Side-chain replacements in an antibody Fv modelled against FliT

The target was the flagellar protein FliT from Rhodovibrio: MTASSTDSAIDTRLDDLLAEARGIENALAAGHEQDATELETGIQNICTDIAALPRESARTYLPRLQDLTDALDRISGTMRGRLDGLSAELKQHGARKTAVRAYGKAGSTSSTPTGRR

The starting Fv, with heavy (HC) and light (LC) chains each numbered sequentially, was: VH: EVQLQESGPSLVKPSQTLSLTCSVTGDSITRVYWSWIRKFPGNKLEYMGYIKQSGSTYYHPSLKSRISITRDTSKNQYYLQLNSVTTEDTATYYCARSIVDYWGQGTSVTVSS VL: DIVLTQSPATLSVTPGDSVSLSCRASQSIVDYLHWYQQKSHESPRLLIKYASTLASGIPSRFSGSGSGTDFTLSINSVETEDFGMYFCQQRLGGYITFGGGTKLEIK

All structures were computed, and every statement about binding is a prediction from a modelled interface, not a measurement.

The first step, HC S54T with LC Y95I, raised predicted affinity and gave the working design. In CDR-H2, HC Thr54 kept the serine's hydrogen bond to FliT Glu38 and added packing, plausibly through its extra methyl group. HC Lys52 also packed against that glutamate. LC position 95 made no steady contact before or after, and neither replacement was tested alone.

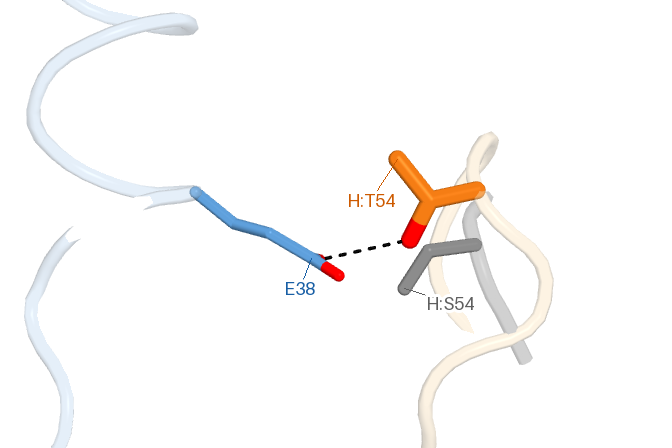
HC S54T beside FliT Glu38, with the old side chain gray, the new one orange and target residues blue. Each close-up shows one of several predicted models, with close polar atoms joined by dashes; the text goes by what most predictions agree on, which may be fewer bonds.

HC I99N/D101E, in CDR-H3, was strongly disfavored by the calculation. HC Ile99 had packed against FliT Asp16 and Ala19, whereas asparagine hydrogen-bonded to Asp15 instead. The longer HC Glu101 lost the aspartate's hydrogen bond to FliT Thr12, and LC Lys49 lost its salt bridge to Asp15. The new polar contacts apparently did not cover these losses.

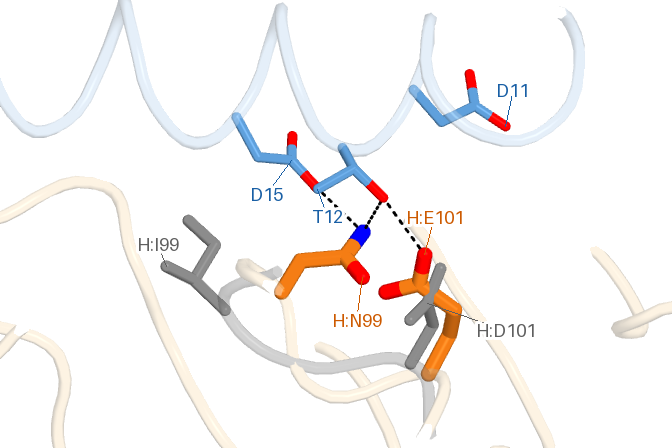
HC I99N/D101E near FliT Asp11, Thr12 and Asp15, with the old binder laid onto the new pose.

HC V32T with LC G94S was predicted to weaken binding sharply. In CDR-H1, threonine packed against FliT Thr12 as valine had, while LC Ser94 lost the glycine's marginal contact with FliT Gly23 and Asn26. HC Lys52 and Ile99 each lost some packing, but these modest changes did not explain so large a drop.

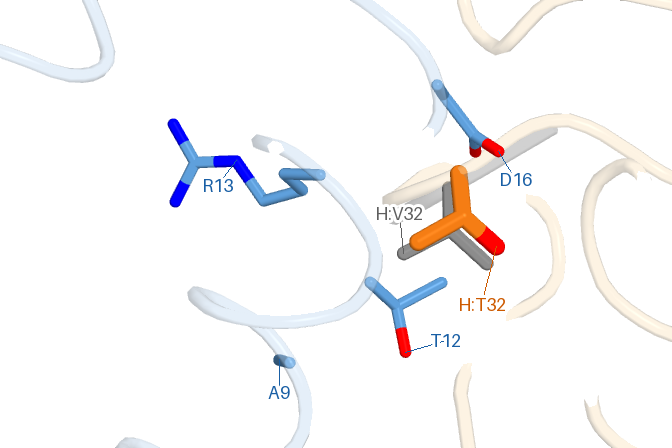
HC V32T near FliT Ala9, Thr12, Arg13 and Asp16.

Predicted affinity was also much lower with LC D31S/Y50S/G94A. LC Asp31 had formed a salt bridge with FliT Arg64, and LC Tyr50 had packed against Arg64 and Asp15 while hydrogen-bonding to the latter. Neither serine held a steady contact, LC Ala94 only grazed the target, and the pose shifted. Losing both a charge and a ring at this patch was a likely cause.

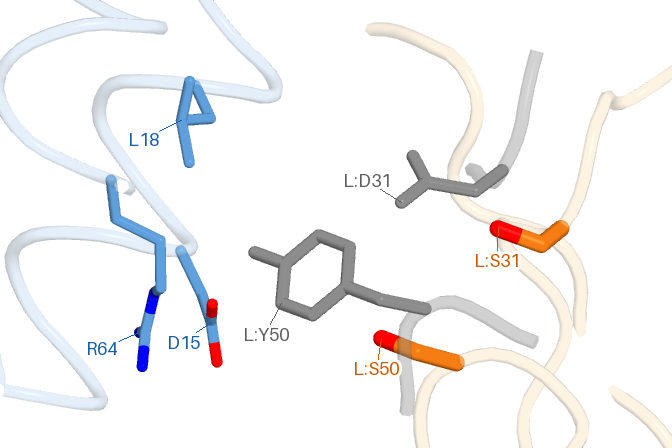
LC Y50S and D31S near FliT Asp15, Leu18 and Arg64.

The calculation strongly disfavored HC K52H with LC G93N, and no reliable pose emerged. HC Lys52 had formed salt bridges with both FliT Glu20 and Glu38, which a shorter, mostly neutral histidine would struggle to match. LC Gly93 had only brushed FliT Asn26, but its replacement could have strained the loop.

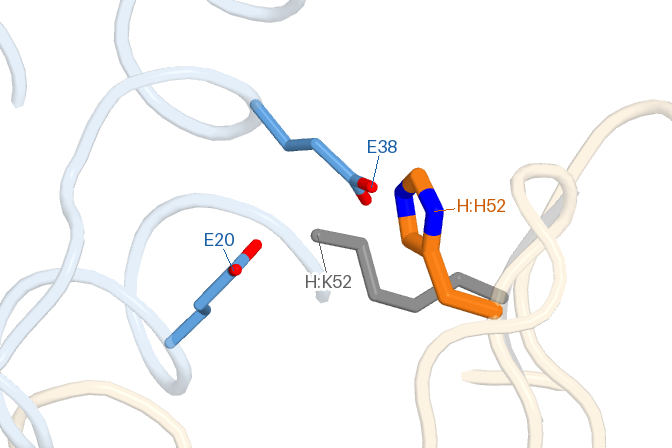
HC K52H near FliT Glu20 and Glu38, with the variant laid onto the earlier design's pose.

LC R91I/L92Y, in CDR-L3, was predicted to strengthen binding and became the working design. LC Tyr92 kept the leucine's packing against FliT Arg22 and backbone hydrogen bond to Asn26, and added a backbone bond to Arg22. LC Ile91 made only faint contact where arginine had packed against FliT Ala19. The added bond may have helped, as may removing a positive charge near Arg22.

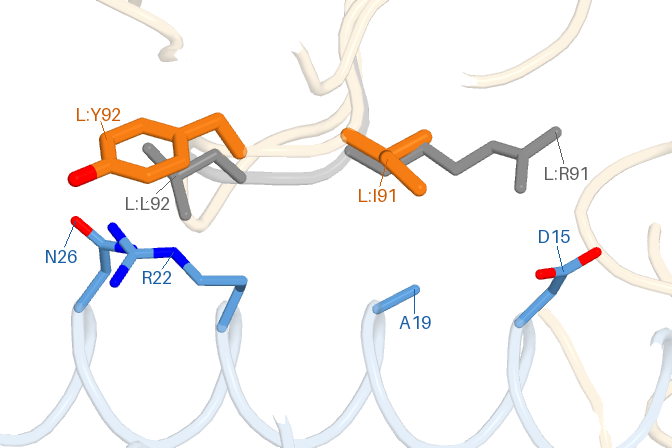
LC L92Y and R91I near FliT Asp15, Ala19, Arg22 and Asn26.

With HC S98Q and LC G94N, predicted affinity fell steeply and the complex could not be modelled with confidence. HC Ser98 had hydrogen-bonded to FliT Asp16, and LC Gly94 had lain at the edge of Arg22, Gly23 and Asn26. The larger amides may not have fitted.

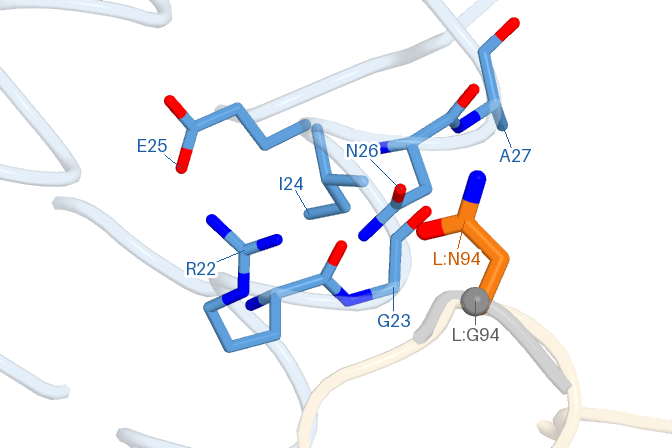
LC G94N near FliT Arg22, Gly23 and Asn26, with the variant laid onto the earlier design's pose.

HC T54S/D101G with LC Y50H was favored by the calculation and was carried forward. The restored HC Ser54 still hydrogen-bonded to FliT Glu38, and LC His50 kept the tyrosine's contacts with Asp15 and Arg64. HC Gly101 gave up the bond to FliT Thr12. As the pose shifted, HC Ile99 gained packing and a backbone hydrogen bond at FliT Asp16, while HC Ser98 and LC Tyr92 each lost a hydrogen bond. Removing an aspartate facing this acidic helix may have helped, though it was not tested alone.

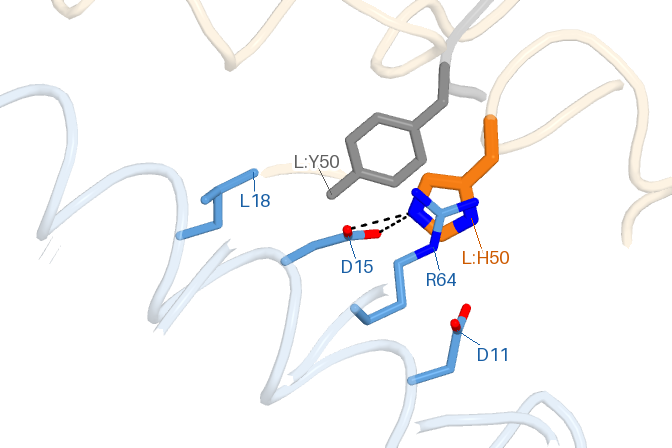
LC Y50H near FliT Asp11, Asp15, Leu18 and Arg64.

HC S54N/I99R with LC I91V gave far lower predicted affinity and no trustworthy pose. The replaced residues had engaged FliT Glu38, Asp16 with Ala19, and Asp15, respectively. Although arginine complemented the nearby acids in charge, it may have been too long for the site of HC Ile99.

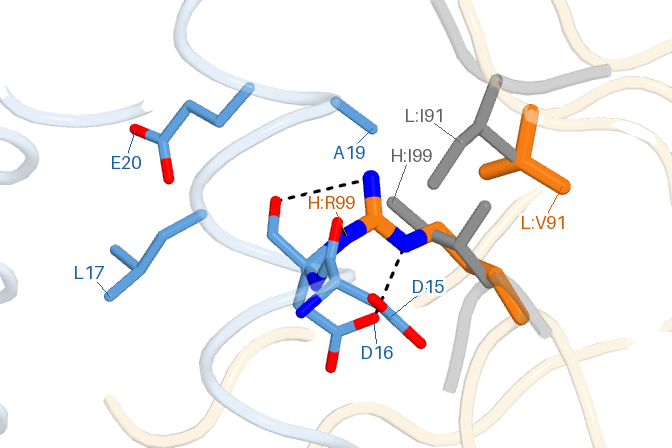
HC I99R and LC I91V near FliT Asp15, Asp16, Ala19 and Glu20.

HC S98G with LC H50Y left predicted affinity essentially unchanged, and the working design was retained. HC position 98 remained peripheral to FliT Thr12 and Asp16. LC Tyr50 reproduced the histidine's contacts and also reached FliT Leu18, suggesting that either ring suited the site.

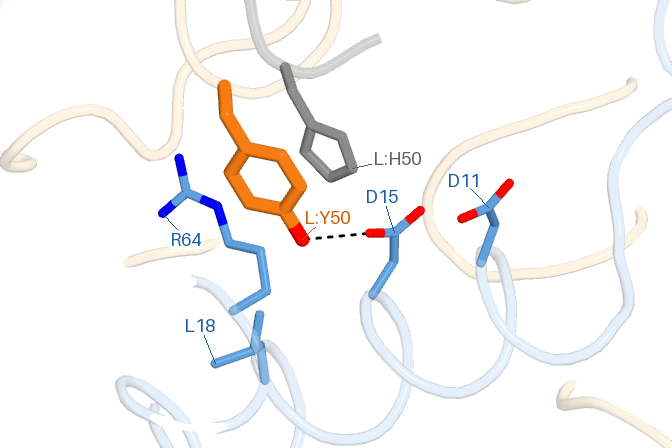
LC H50Y beside FliT Asp11, Asp15, Leu18 and Arg64.

LC H50Y/I91R was predicted to weaken binding. LC Tyr50 made the same contacts as in the preceding step, but LC Arg91 packed against FliT Ala19 where isoleucine had packed against Asp15. The pose shifted, and HC Ile99 lost its packing against FliT Asp16. Because the tyrosine had just been tolerated, the arginine was the likelier cause.

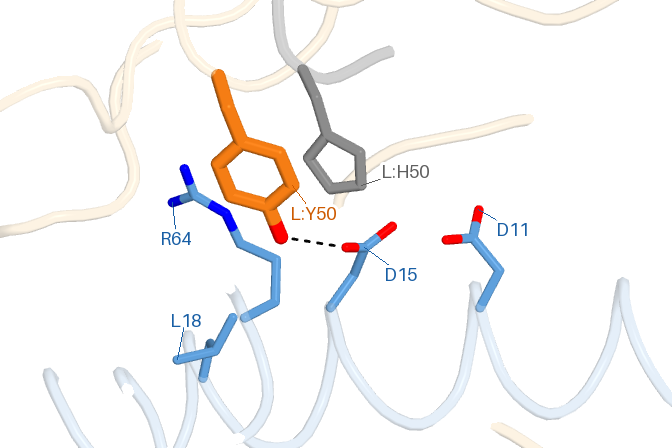
LC H50Y with FliT Asp11, Asp15, Leu18 and Arg64.

Predicted affinity was much lower for HC V32T/Y33R with LC Y32Q. HC Thr32 gained a hydrogen bond to FliT Asp16, while HC Arg33 lost the tyrosine's backbone bond to Asp16 and traded its hydrogen bond to Glu20 for a salt bridge. In CDR-L1, LC Tyr32 had packed against FliT Leu18, Arg64 and Asp67 and hydrogen-bonded to the last two. Glutamine kept only the Leu18 contact.

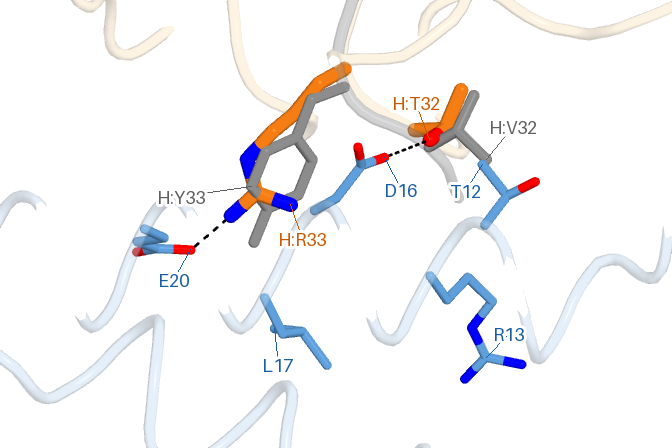
HC Y33R and V32T near FliT Thr12, Arg13, Asp16 and Glu20.

HC Y33L with LC Y32D was likewise strongly disfavored by the calculation. HC Leu33 retained only packing against FliT Asp16. LC Asp32 formed a salt bridge with FliT Arg22 but lost all of the tyrosine's contacts, suggesting that one charge pair was a poor substitute for a ring that both packed and hydrogen-bonded.

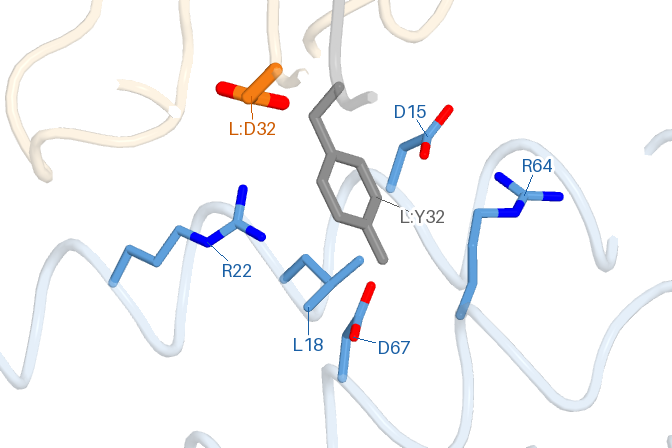
LC Y32D near FliT Leu18, Arg22, Arg64 and Asp67.

HC Y33T with LC Y92W made little difference to predicted affinity and was not adopted. HC Thr33, like leucine, kept only the packing against FliT Asp16, while LC Trp92 held the Arg22 contacts and extended to Leu18. The larger ring may have offset a loss. Alternatively, HC Tyr33 was dispensable, and the two preceding drops owed more to losing LC Tyr32.

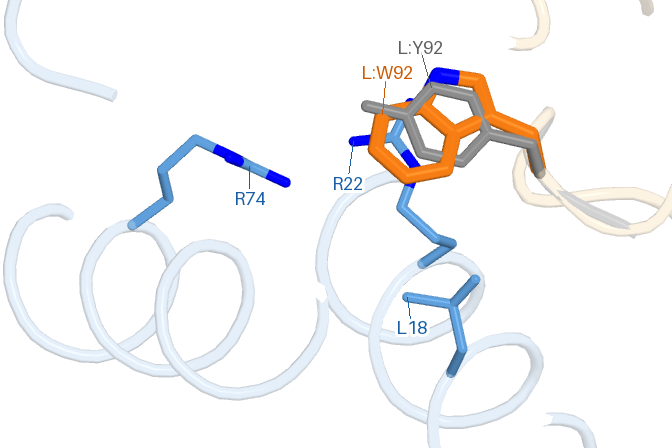
LC Y92W near FliT Leu18, Arg22 and Arg74.

HC S98A with LC Y92F was also about neutral in the calculation and was not kept. HC Ala98 stayed marginal, and LC Phe92 preserved the packing and backbone bond at FliT Arg22, suggesting that the tyrosine hydroxyl contributed little.

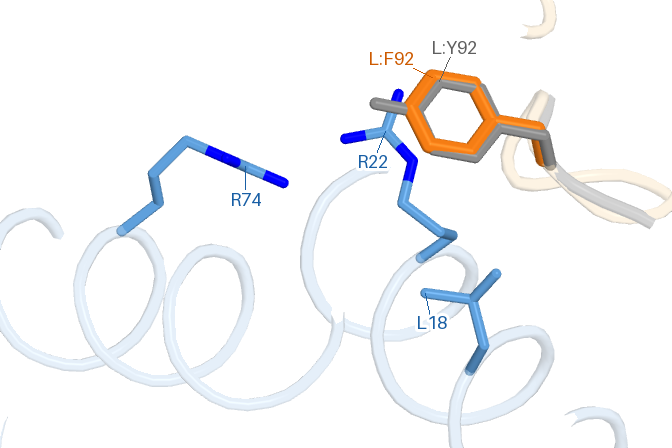
LC Y92F near FliT Leu18, Arg22 and Arg74.

The best design overall came from the eighth step and carried HC D101G and LC Y50H/R91I/L92Y/Y95I. Its interface was modelled with confidence, and its predicted affinity was much higher than at the start.

Its sequence was: VH: EVQLQESGPSLVKPSQTLSLTCSVTGDSITRVYWSWIRKFPGNKLEYMGYIKQSGSTYYHPSLKSRISITRDTSKNQYYLQLNSVTTEDTATYYCARSIVGYWGQGTSVTVSS VL: DIVLTQSPATLSVTPGDSVSLSCRASQSIVDYLHWYQQKSHESPRLLIKHASTLASGIPSRFSGSGSGTDFTLSINSVETEDFGMYFCQQIYGGIITFGGGTKLEIK

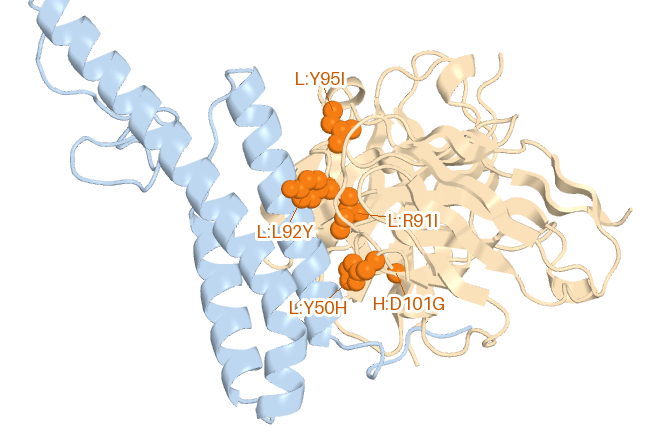
The final complex, with FliT pale blue, the Fv pale orange and side chains differing from the start as orange spheres.

Taken together, the predictions favored complementary charges: HC Lys52 between FliT Glu20 and Glu38, LC Lys49 at Asp11 and Asp15, and LC Asp31 at Arg64. They also favored rings, with LC Tyr32 across FliT Leu18, Arg64 and Asp67, histidine or tyrosine at LC 50 against Asp15, and an aromatic residue at LC 92 against Arg22. Isoleucine suited HC 99 and LC 91, a small hydroxyl residue suited HC 54, and small side chains sufficed at HC 98 and 101. Disfavored variants stripped the ring from LC 32 or 50, replaced HC Lys52 or LC Gly93 or Gly94, or put polar residues at HC 32, HC 99 or LC 91. Because replacements were always combined, each of these preferences remained an inference.